Biochemist: The target is a barstar (barnase inhibitor) domain-containing protein from Nitrobacteraceae, possibly just one domain of it.

Target sequence: MRLRRWGRAEARPTEEADRIAMRTIELDASNWRTPPDFVSALKAALGAPEWHGSNVVAFVDSMVAGGINALKPPYVIKVVNATKLAPEVIDLIRAVSSAVERTRVRRLARTGEDVAVSLAIGN

Starting minibinder: NANADKALEALKKARKEGDKELALKIFLQMLYQFSDTAEDLIEEYEETGDSEKVIKKLKSAKNYSKKIKELYKIVVKFLLGGDDEEEEEEEEE

Co-folded model of the target and the binder:
Amino acid sequence: MRLRRWGRAEARPTEEADRIAMRTIELDASNWRTPPDFVSALKAALGAPEWHGSNVVAFVDSMVAGGINALKPPYVIKVVNATKLAPEVIDLIRAVSSAVERTRVRRLARTGEDVAVSLAIGN
Amino acid sequence: NANADKALEALKKARKEGDKELALKIFLQMLYQFSDTAEDLIEEYEETGDSEKVIKKLKSAKNYSKKIKELYKIVVKFLLGGDDEEEEEEEEE
Repeated sequence: MRLRRWGRAEARPTEEADRIAMRTIELDASNWRTPPDFVSALKAALGAPEWHGSNVVAFVDSMVAGGINALKPPYVIKVVNATKLAPEVIDLIRAVSSAVERTRVRRLARTGEDVAVSLAIGN
Repeated sequence: NANADKALEALKKARKEGDKELALKIFLQMLYQFSDTAEDLIEEYEETGDSEKVIKKLKSAKNYSKKIKELYKIVVKFLLGGDDEEEEEEEEE
């Protein structure tokens, strides 16, 4: 598809559909004090419904199995400015991140489909 | 719990609209929240040894459990076309 600079064929929709950009969404943790602060920020970033649960399994299900959040794969959620977080907040972030990755790997092995979603603490 | 009431409202709407997949997803999200509550109760008893405090919180969790059982019966009836007699017996507890 040679750029369609000749008016014969404008850019094909398939060229636009073939370009999949990995979205990076940063969550600023500088003012988080407790685990609920992280949970609220993550729900907001995902565009989660009001009835979305608040624990690790709830996020794994909505991020990997999908179907209820406004944010659609592919994406990376990166927690930034995390140097002052209390240990219990860091532990929860890591628990969600690890469980998402484990479930993503297991789903790929079972179905052949990779759900390109992740949560990480940025440096 | 306000999230449980909103989930029940959303579940009834999904059933009315015939959206079986959404109904299941709503139920699963509520089930996850109940599991989190049970874990908190176990941890608190292990830390304090205060059986009266744990009993008080178990009564609250029992109320959530009944709402979850109500949600489960609605989802099963919606998905299976109404063959759920065993769940009805649990609801009458």

How does this design sit?

Structural biologist: All structures and outcomes here are computed predictions, with nothing measured. The binder's first two helices gather around a target loop, with Ala10, Leu22, Ile26 and Gln29 against the target's Trp51. The binder's Lys6 pairs with the target's Glu50, while its Lys25 and Tyr32 reach toward the target helix carrying Asp61 and the loops on either side.

Biochemist: What does the binder change Thr37→Asp do?

Structural biologist: Thr37, in helix 3, has no lasting contact with the target. The change is predicted to be tolerated, and the starting design remains the incumbent, our best so far. Aspartate makes no steady contact either, which probably explains the indifference.

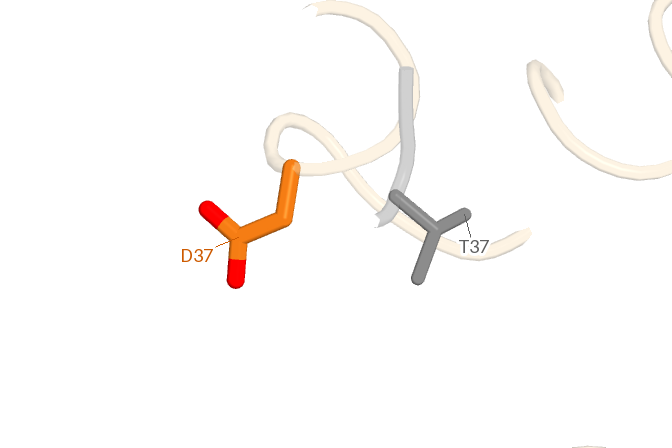
Thr37→Asp, with no target residue near enough to draw; close-ups show old side chains gray, new ones orange and target residues blue. In every panel, a dashed line is a polar contact in that particular model; the text goes by what most predictions agree on, which may be fewer bonds.

Biochemist: And Tyr32→Asp?

Structural biologist: Tyr32, in helix 2, lies against the target's Val57, Ala58 and Asp61, and its backbone hydrogen-bonds to Asn55. This mutant comes out behind in the prediction and is dropped. It has no reliable placement, so I can only suggest that the ring's packing goes uncompensated here.

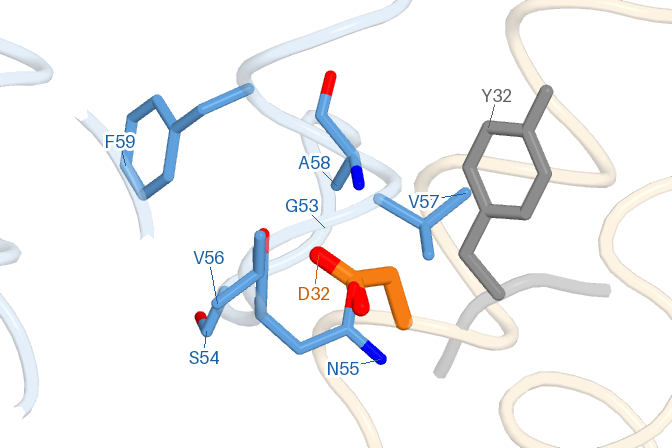
Tyr32→Asp, overlaid on the earlier pose near the target's Asn55, Val57 and Ala58.

Biochemist: What about Leu22→Ala?

Structural biologist: Leu22, also in helix 2, rests on the target's Trp51. Shortening it is predicted to weaken binding greatly, so leucine stays. No convincing complex emerges; a methyl group probably leaves too much space beside the indole ring or within the binder itself.

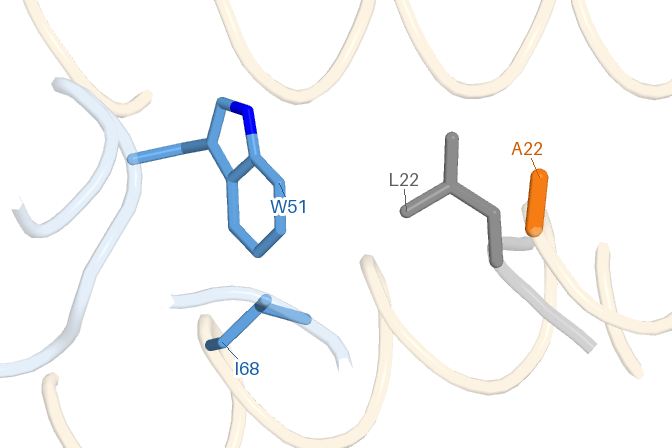
Leu22→Ala, overlaid on the earlier pose beside the target's Trp51 and Ile68.

Biochemist: Suppose Lys25→Arg, Tyr32→Asp and Glu52→Lys come together.

Structural biologist: Lys25 hydrogen-bonds to the target's Gly66 backbone and touches Gly67 and Ile68. Tyr32 sits as before, and the binder's Glu52, in helix 4, has no steady partner. The mutant is a better predicted binder and becomes the incumbent.

Arg25 forms a salt bridge with the target's Asp61 and hydrogen-bonds to the backbones of Asp61 and Gly66. Asp32 hydrogen-bonds to Asn55 and the Ser54 backbone, while Lys52 stays out of the interface. Around the target's Trp51, the binder's Leu22 lets go, Ala7 gains contact and Met30 adds a backbone hydrogen bond. I can't assign credit to one change, but since Asp32 alone fell behind, context evidently matters.

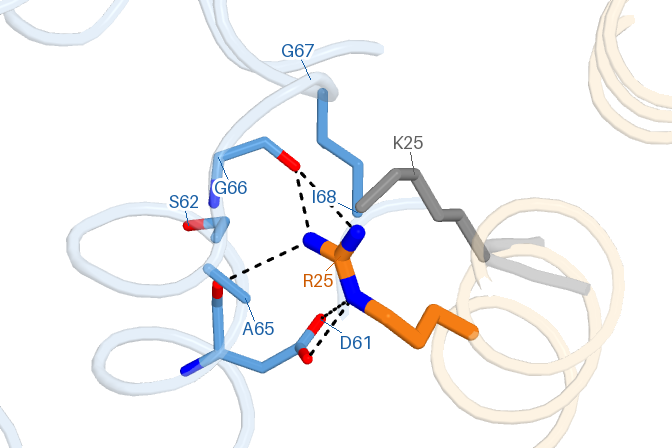
Lys25→Arg beside the target's Asp61, Ala65 and Gly66.

Biochemist: How about Ala10→Val, Arg25→Ser and Gln29→Tyr?

Structural biologist: Ala10 touches the target's Trp51, and Arg25 links Asp61 and Gly66. Gln29, in helix 2, lies against Trp51 and hydrogen-bonds to Asp61 and the backbones of Gly53 and Ala58. The trio is predicted to be very damaging and is discarded. With no dependable pose, blame is uncertain: serine cannot make the salt bridge, and either larger residue might crowd Trp51.

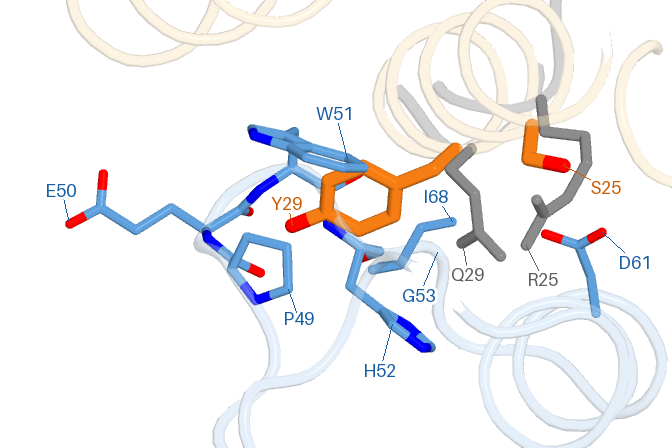
Gln29→Tyr and Arg25→Ser, overlaid on the earlier pose near the target's Trp51, Gly53 and Asp61.

Biochemist: And Arg25→Leu alone?

Structural biologist: Besides its polar bonds, Arg25 presses against the target's Asp61 and Ala65. Leucine comes out far behind in the prediction, and the incumbent stands. The mutant cannot be placed with confidence, plausibly because a hydrocarbon side chain offers nothing to a carboxylate or to backbone carbonyls.

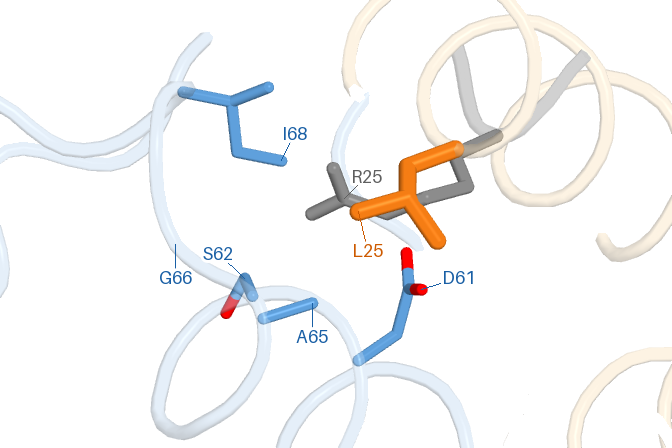
Arg25→Leu near the target's Asp61, Ala65 and Gly66.

Biochemist: What happens with Arg25→Trp and Gln29→Trp?

Structural biologist: Both original residues bond to the target's Asp61 and to nearby backbone. The double mutant is a much poorer predicted binder and is set aside. Its position is uncertain, but two rigid rings would probably struggle to reproduce the hydrogen bonds of slender, flexible side chains.

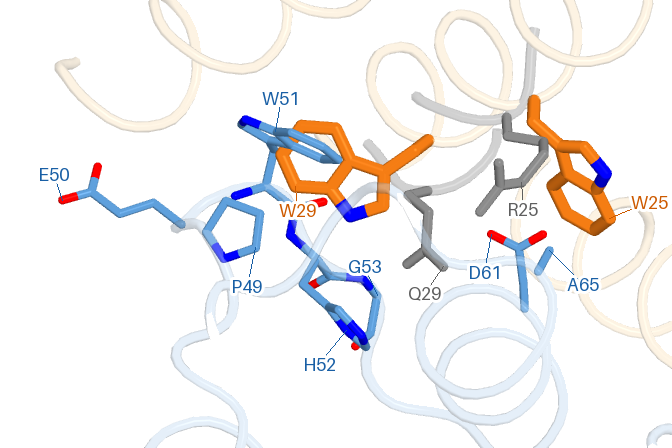
Gln29→Trp and Arg25→Trp, overlaid on the earlier pose near the target's Trp51, Asp61 and Ala65.

Biochemist: What does Asp32→Gly do?

Structural biologist: Asp32 touches the target's Gly53 and hydrogen-bonds to Ser54 and Asn55. Removing its side chain is predicted to weaken binding, so aspartate is retained. Glycine makes no steady contact. The binder's Gln33 gains a bond to the target's His52 backbone, but Met30 loses its bond to Trp51, and Glu46 its salt bridge to the target's Arg106. Aspartate seems to anchor this loop, and glycine may also loosen the helix.

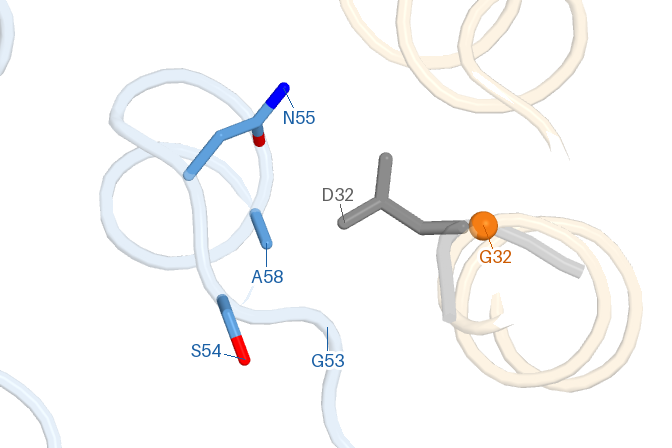
Asp32→Gly beside the target's Gly53, Ser54 and Asn55.

Biochemist: And its neighbour, Gln33→Asn?

Structural biologist: Gln33 lies against the target's Trp51 and hydrogen-bonds to the backbones of Glu50 and Trp51. The change is predicted to be highly advantageous, giving a new incumbent. Asn33 keeps only the Trp51 backbone bond, and the binder's Asn3 shifts from Glu50 to Trp51. A shorter amide may let the loop seat more comfortably, though the contacts hardly explain so large a gain.

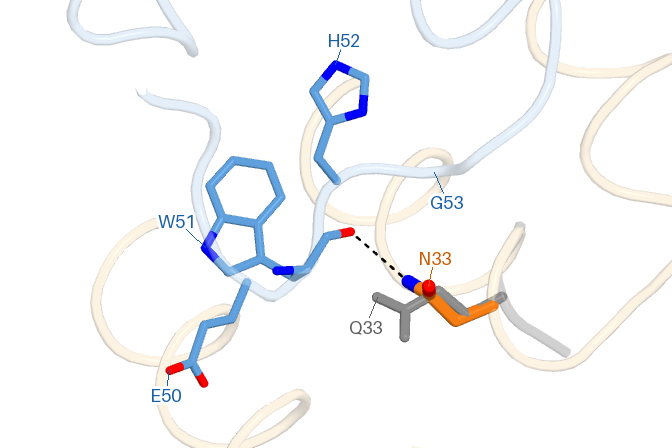
Gln33→Asn beside the target's Glu50, Trp51 and His52.

Biochemist: What about Gln29→Arg with Glu46→Thr?

Structural biologist: Gln29 bonds to the target's Gly53, Ala58 and Asp61. Glu46, in helix 3, forms salt bridges with the target's Arg106 and Arg110, though it lies near the like-charged Asp61. The pair comes out far behind in the prediction and is not kept.

Arg29 pairs with Asp61 but trades the Gly53 and Ala58 backbone bonds for one to His52, while Arg25 loses its bond to the Asp61 backbone. Thr46 only grazes the target, and the binder's Glu47 picks up Arg106. Two arginines may compete for Asp61, but the lost glutamate could matter too.

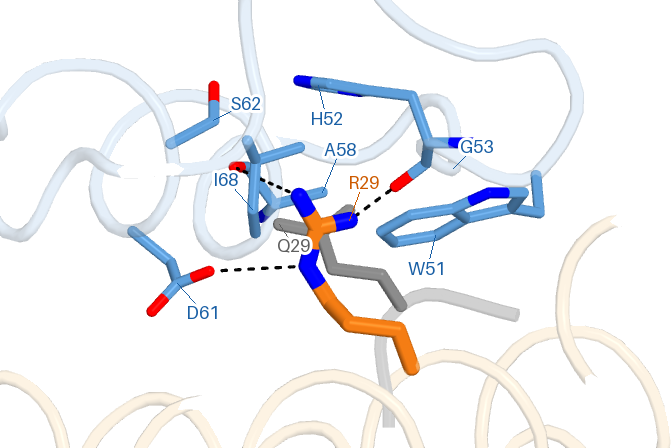
Gln29→Arg among the target's Trp51, His52, Ala58 and Asp61.

Biochemist: How does Asn33→His fare?

Structural biologist: Asn33 hydrogen-bonds to the target's Trp51 backbone. Histidine makes a far poorer predicted binder, so asparagine stays. The ring touches Trp51 and His52 and bonds to the His52 backbone instead, while the binder's Met30 loses its backbone bond to Trp51. As with glutamine, extra size may keep the loop from settling.

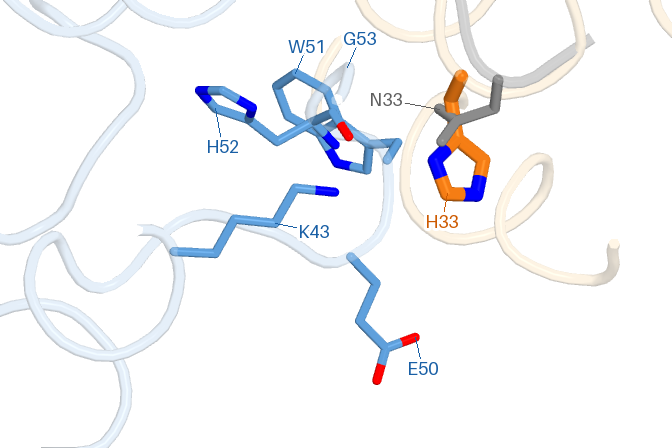
Asn33→His near the target's Trp51, His52 and Gly53.

Biochemist: And Glu39→Ala?

Structural biologist: Glu39, in helix 3, leans on the target's Asn55 and Val57. Alanine is predicted to strengthen binding, and this mutant takes over as incumbent. It only brushes those residues, and the binder also loses Asn3's contact with Trp51 and Glu46's salt bridge to Arg106. The contacts don't explain the gain; perhaps it helps to remove a charge from beside valine, or alanine steadies the helix.

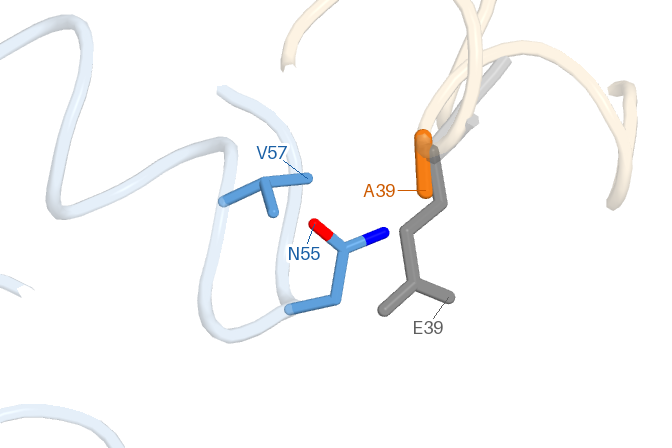
Glu39→Ala beside the target's Asn55 and Val57.

Biochemist: What if Arg25→Lys restores the original residue?

Structural biologist: Arg25 still holds the target's Asp61 by both side chain and backbone, along with Gly66 and Ala65. The reversal is predicted to be severely damaging, so arginine remains. Lysine keeps the salt bridge and Gly66 bond but loses the Asp61 backbone bond and the packing. Charge alone seems insufficient: arginine's broad guanidinium group can serve several acceptors at once.

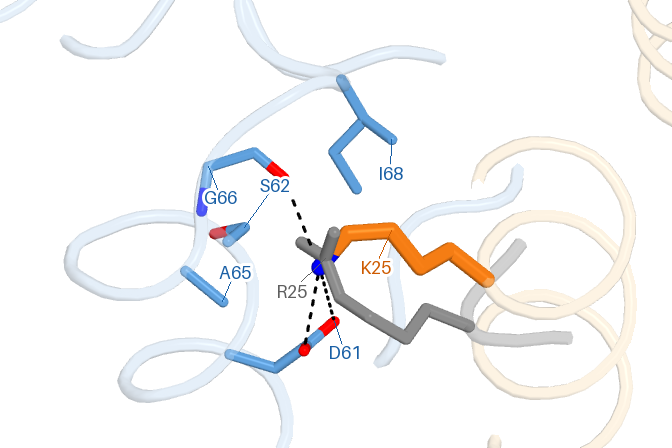
Arg25→Lys near the target's Asp61, Ala65 and Gly66.

Biochemist: What about Glu85→Asp?

Structural biologist: Glu85, in the binder's acidic tail, has no steady target contact. The mutant comes out about level in the prediction, leaving the incumbent in place. Aspartate finds no partner either and keeps the same charge, so little probably changes.

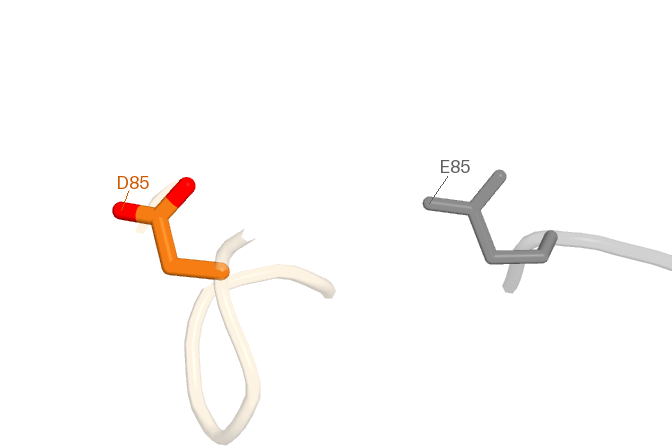
Glu85→Asp, with no target residue close enough to show.

Biochemist: And Arg25→Asp with Glu43→Tyr?

Structural biologist: Arg25 pairs with the target's Asp61, while Glu43, in helix 3, touches Val57. Together the changes are predicted to weaken binding sharply, and neither is kept. No trustworthy pose results. Aspartate would likely repel Asp61, but tyrosine's share cannot be separated out.

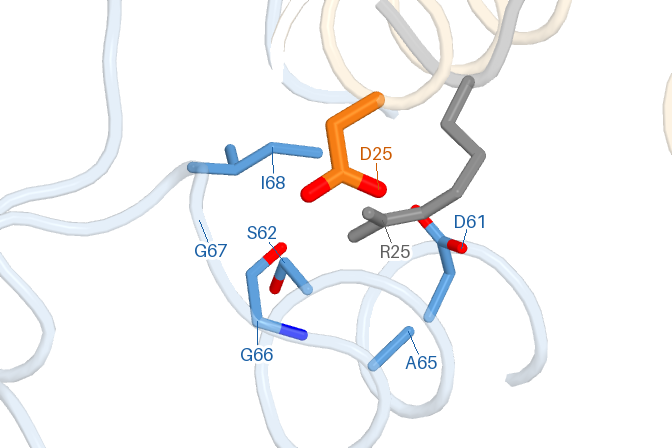
Arg25→Asp, overlaid on the earlier pose near the target's Asp61 and Gly66.

Biochemist: How about Leu22→Ile, Ile26→Leu and Met30→Glu?

Structural biologist: All are in helix 2. Leu22 now touches the target's Ile68, Ile26 and Met30 lie against Trp51, and Met30 also makes its backbone bond there. This mutant is a much poorer predicted binder and is rejected. It has no reliable placement. Burying glutamate beside the indole could be costly, although the two shape changes may also spoil the fit.

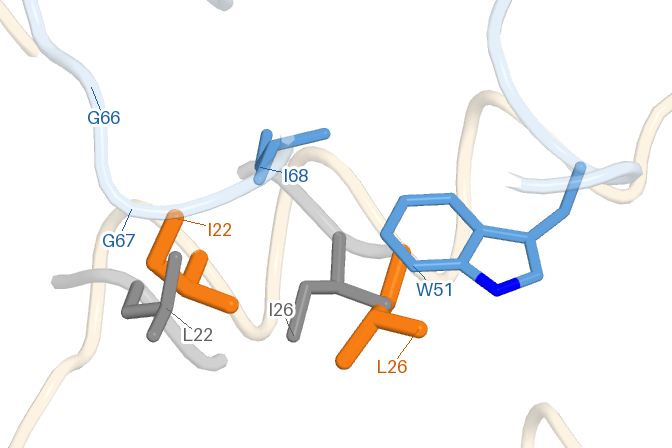
Leu22→Ile and Ile26→Leu, overlaid on the earlier pose near the target's Trp51 and Ile68.

Biochemist: What do Asn3→Val and Tyr45→Phe do?

Structural biologist: Asn3, in helix 1, only skims the target's Glu50 and Trp51; Tyr45, in helix 3, has no lasting target contact. The pair comes out ahead in the prediction and becomes the incumbent. Val3 settles against Trp51, while Phe45 remains outside the interface. Added nonpolar cover for the indole is a plausible reason, but phenylalanine could contribute through the binder's fold.

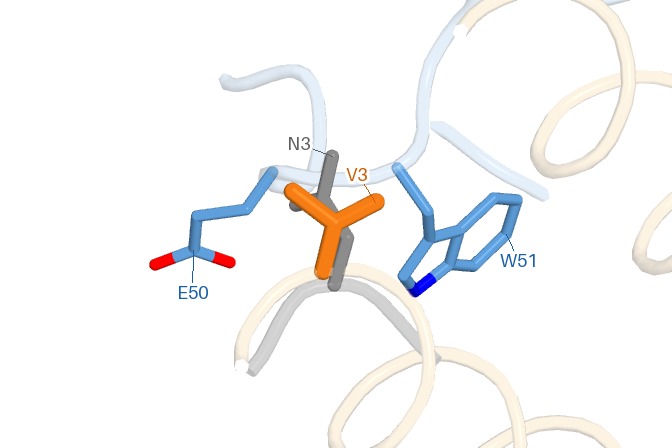
Asn3→Val beside the target's Glu50 and Trp51.

Biochemist: Which design is best overall?

Structural biologist: That one. It carries Asn3→Val, Lys25→Arg, Tyr32→Asp, Gln33→Asn, Glu39→Ala, Tyr45→Phe and Glu52→Lys, and is a far better predicted binder than the start, with a confidently modelled interface.

Final sequence: NAVADKALEALKKARKEGDKELALRIFLQMLDNFSDTAADLIEEFEETGDSKKVIKKLKSAKNYSKKIKELYKIVVKFLLGGDDEEEEEEEEE

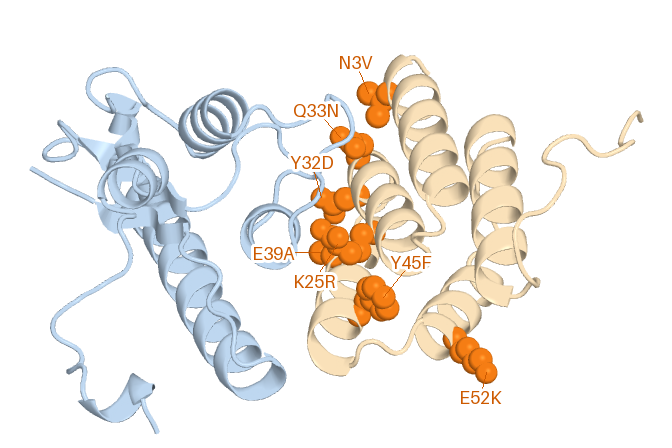
The final complex, target pale blue and binder pale orange, with side chains that differ from the start as orange spheres.

Biochemist: So what does this target want from a binder?

Structural biologist: The predictions favor a nonpolar cradle for the target's Trp51, formed by the binder's Val3, Ala7, Ala10, Ile26 and Met30, with leucine kept at 22. Beside it they favor precise polar contacts: Arg25 for the target's Asp61 and Gly66, Gln29 for Asp61 and nearby backbone, Asp32 for Ser54 and Asn55 in this setting, and the compact Asn33 for the Trp51 backbone.

On the binder's helix 3, alanine is preferred to glutamate at 39. Ile42 and Glu43 cover the target's Val57 and Glu46 pairs with Arg106, though none of these three is tested alone.

The predictions argue against replacing Arg25, even with lysine, and against glycine at 32 or larger residues at 33. Bulk at 29 and charge at 30 look risky too, though that evidence comes only from combined changes.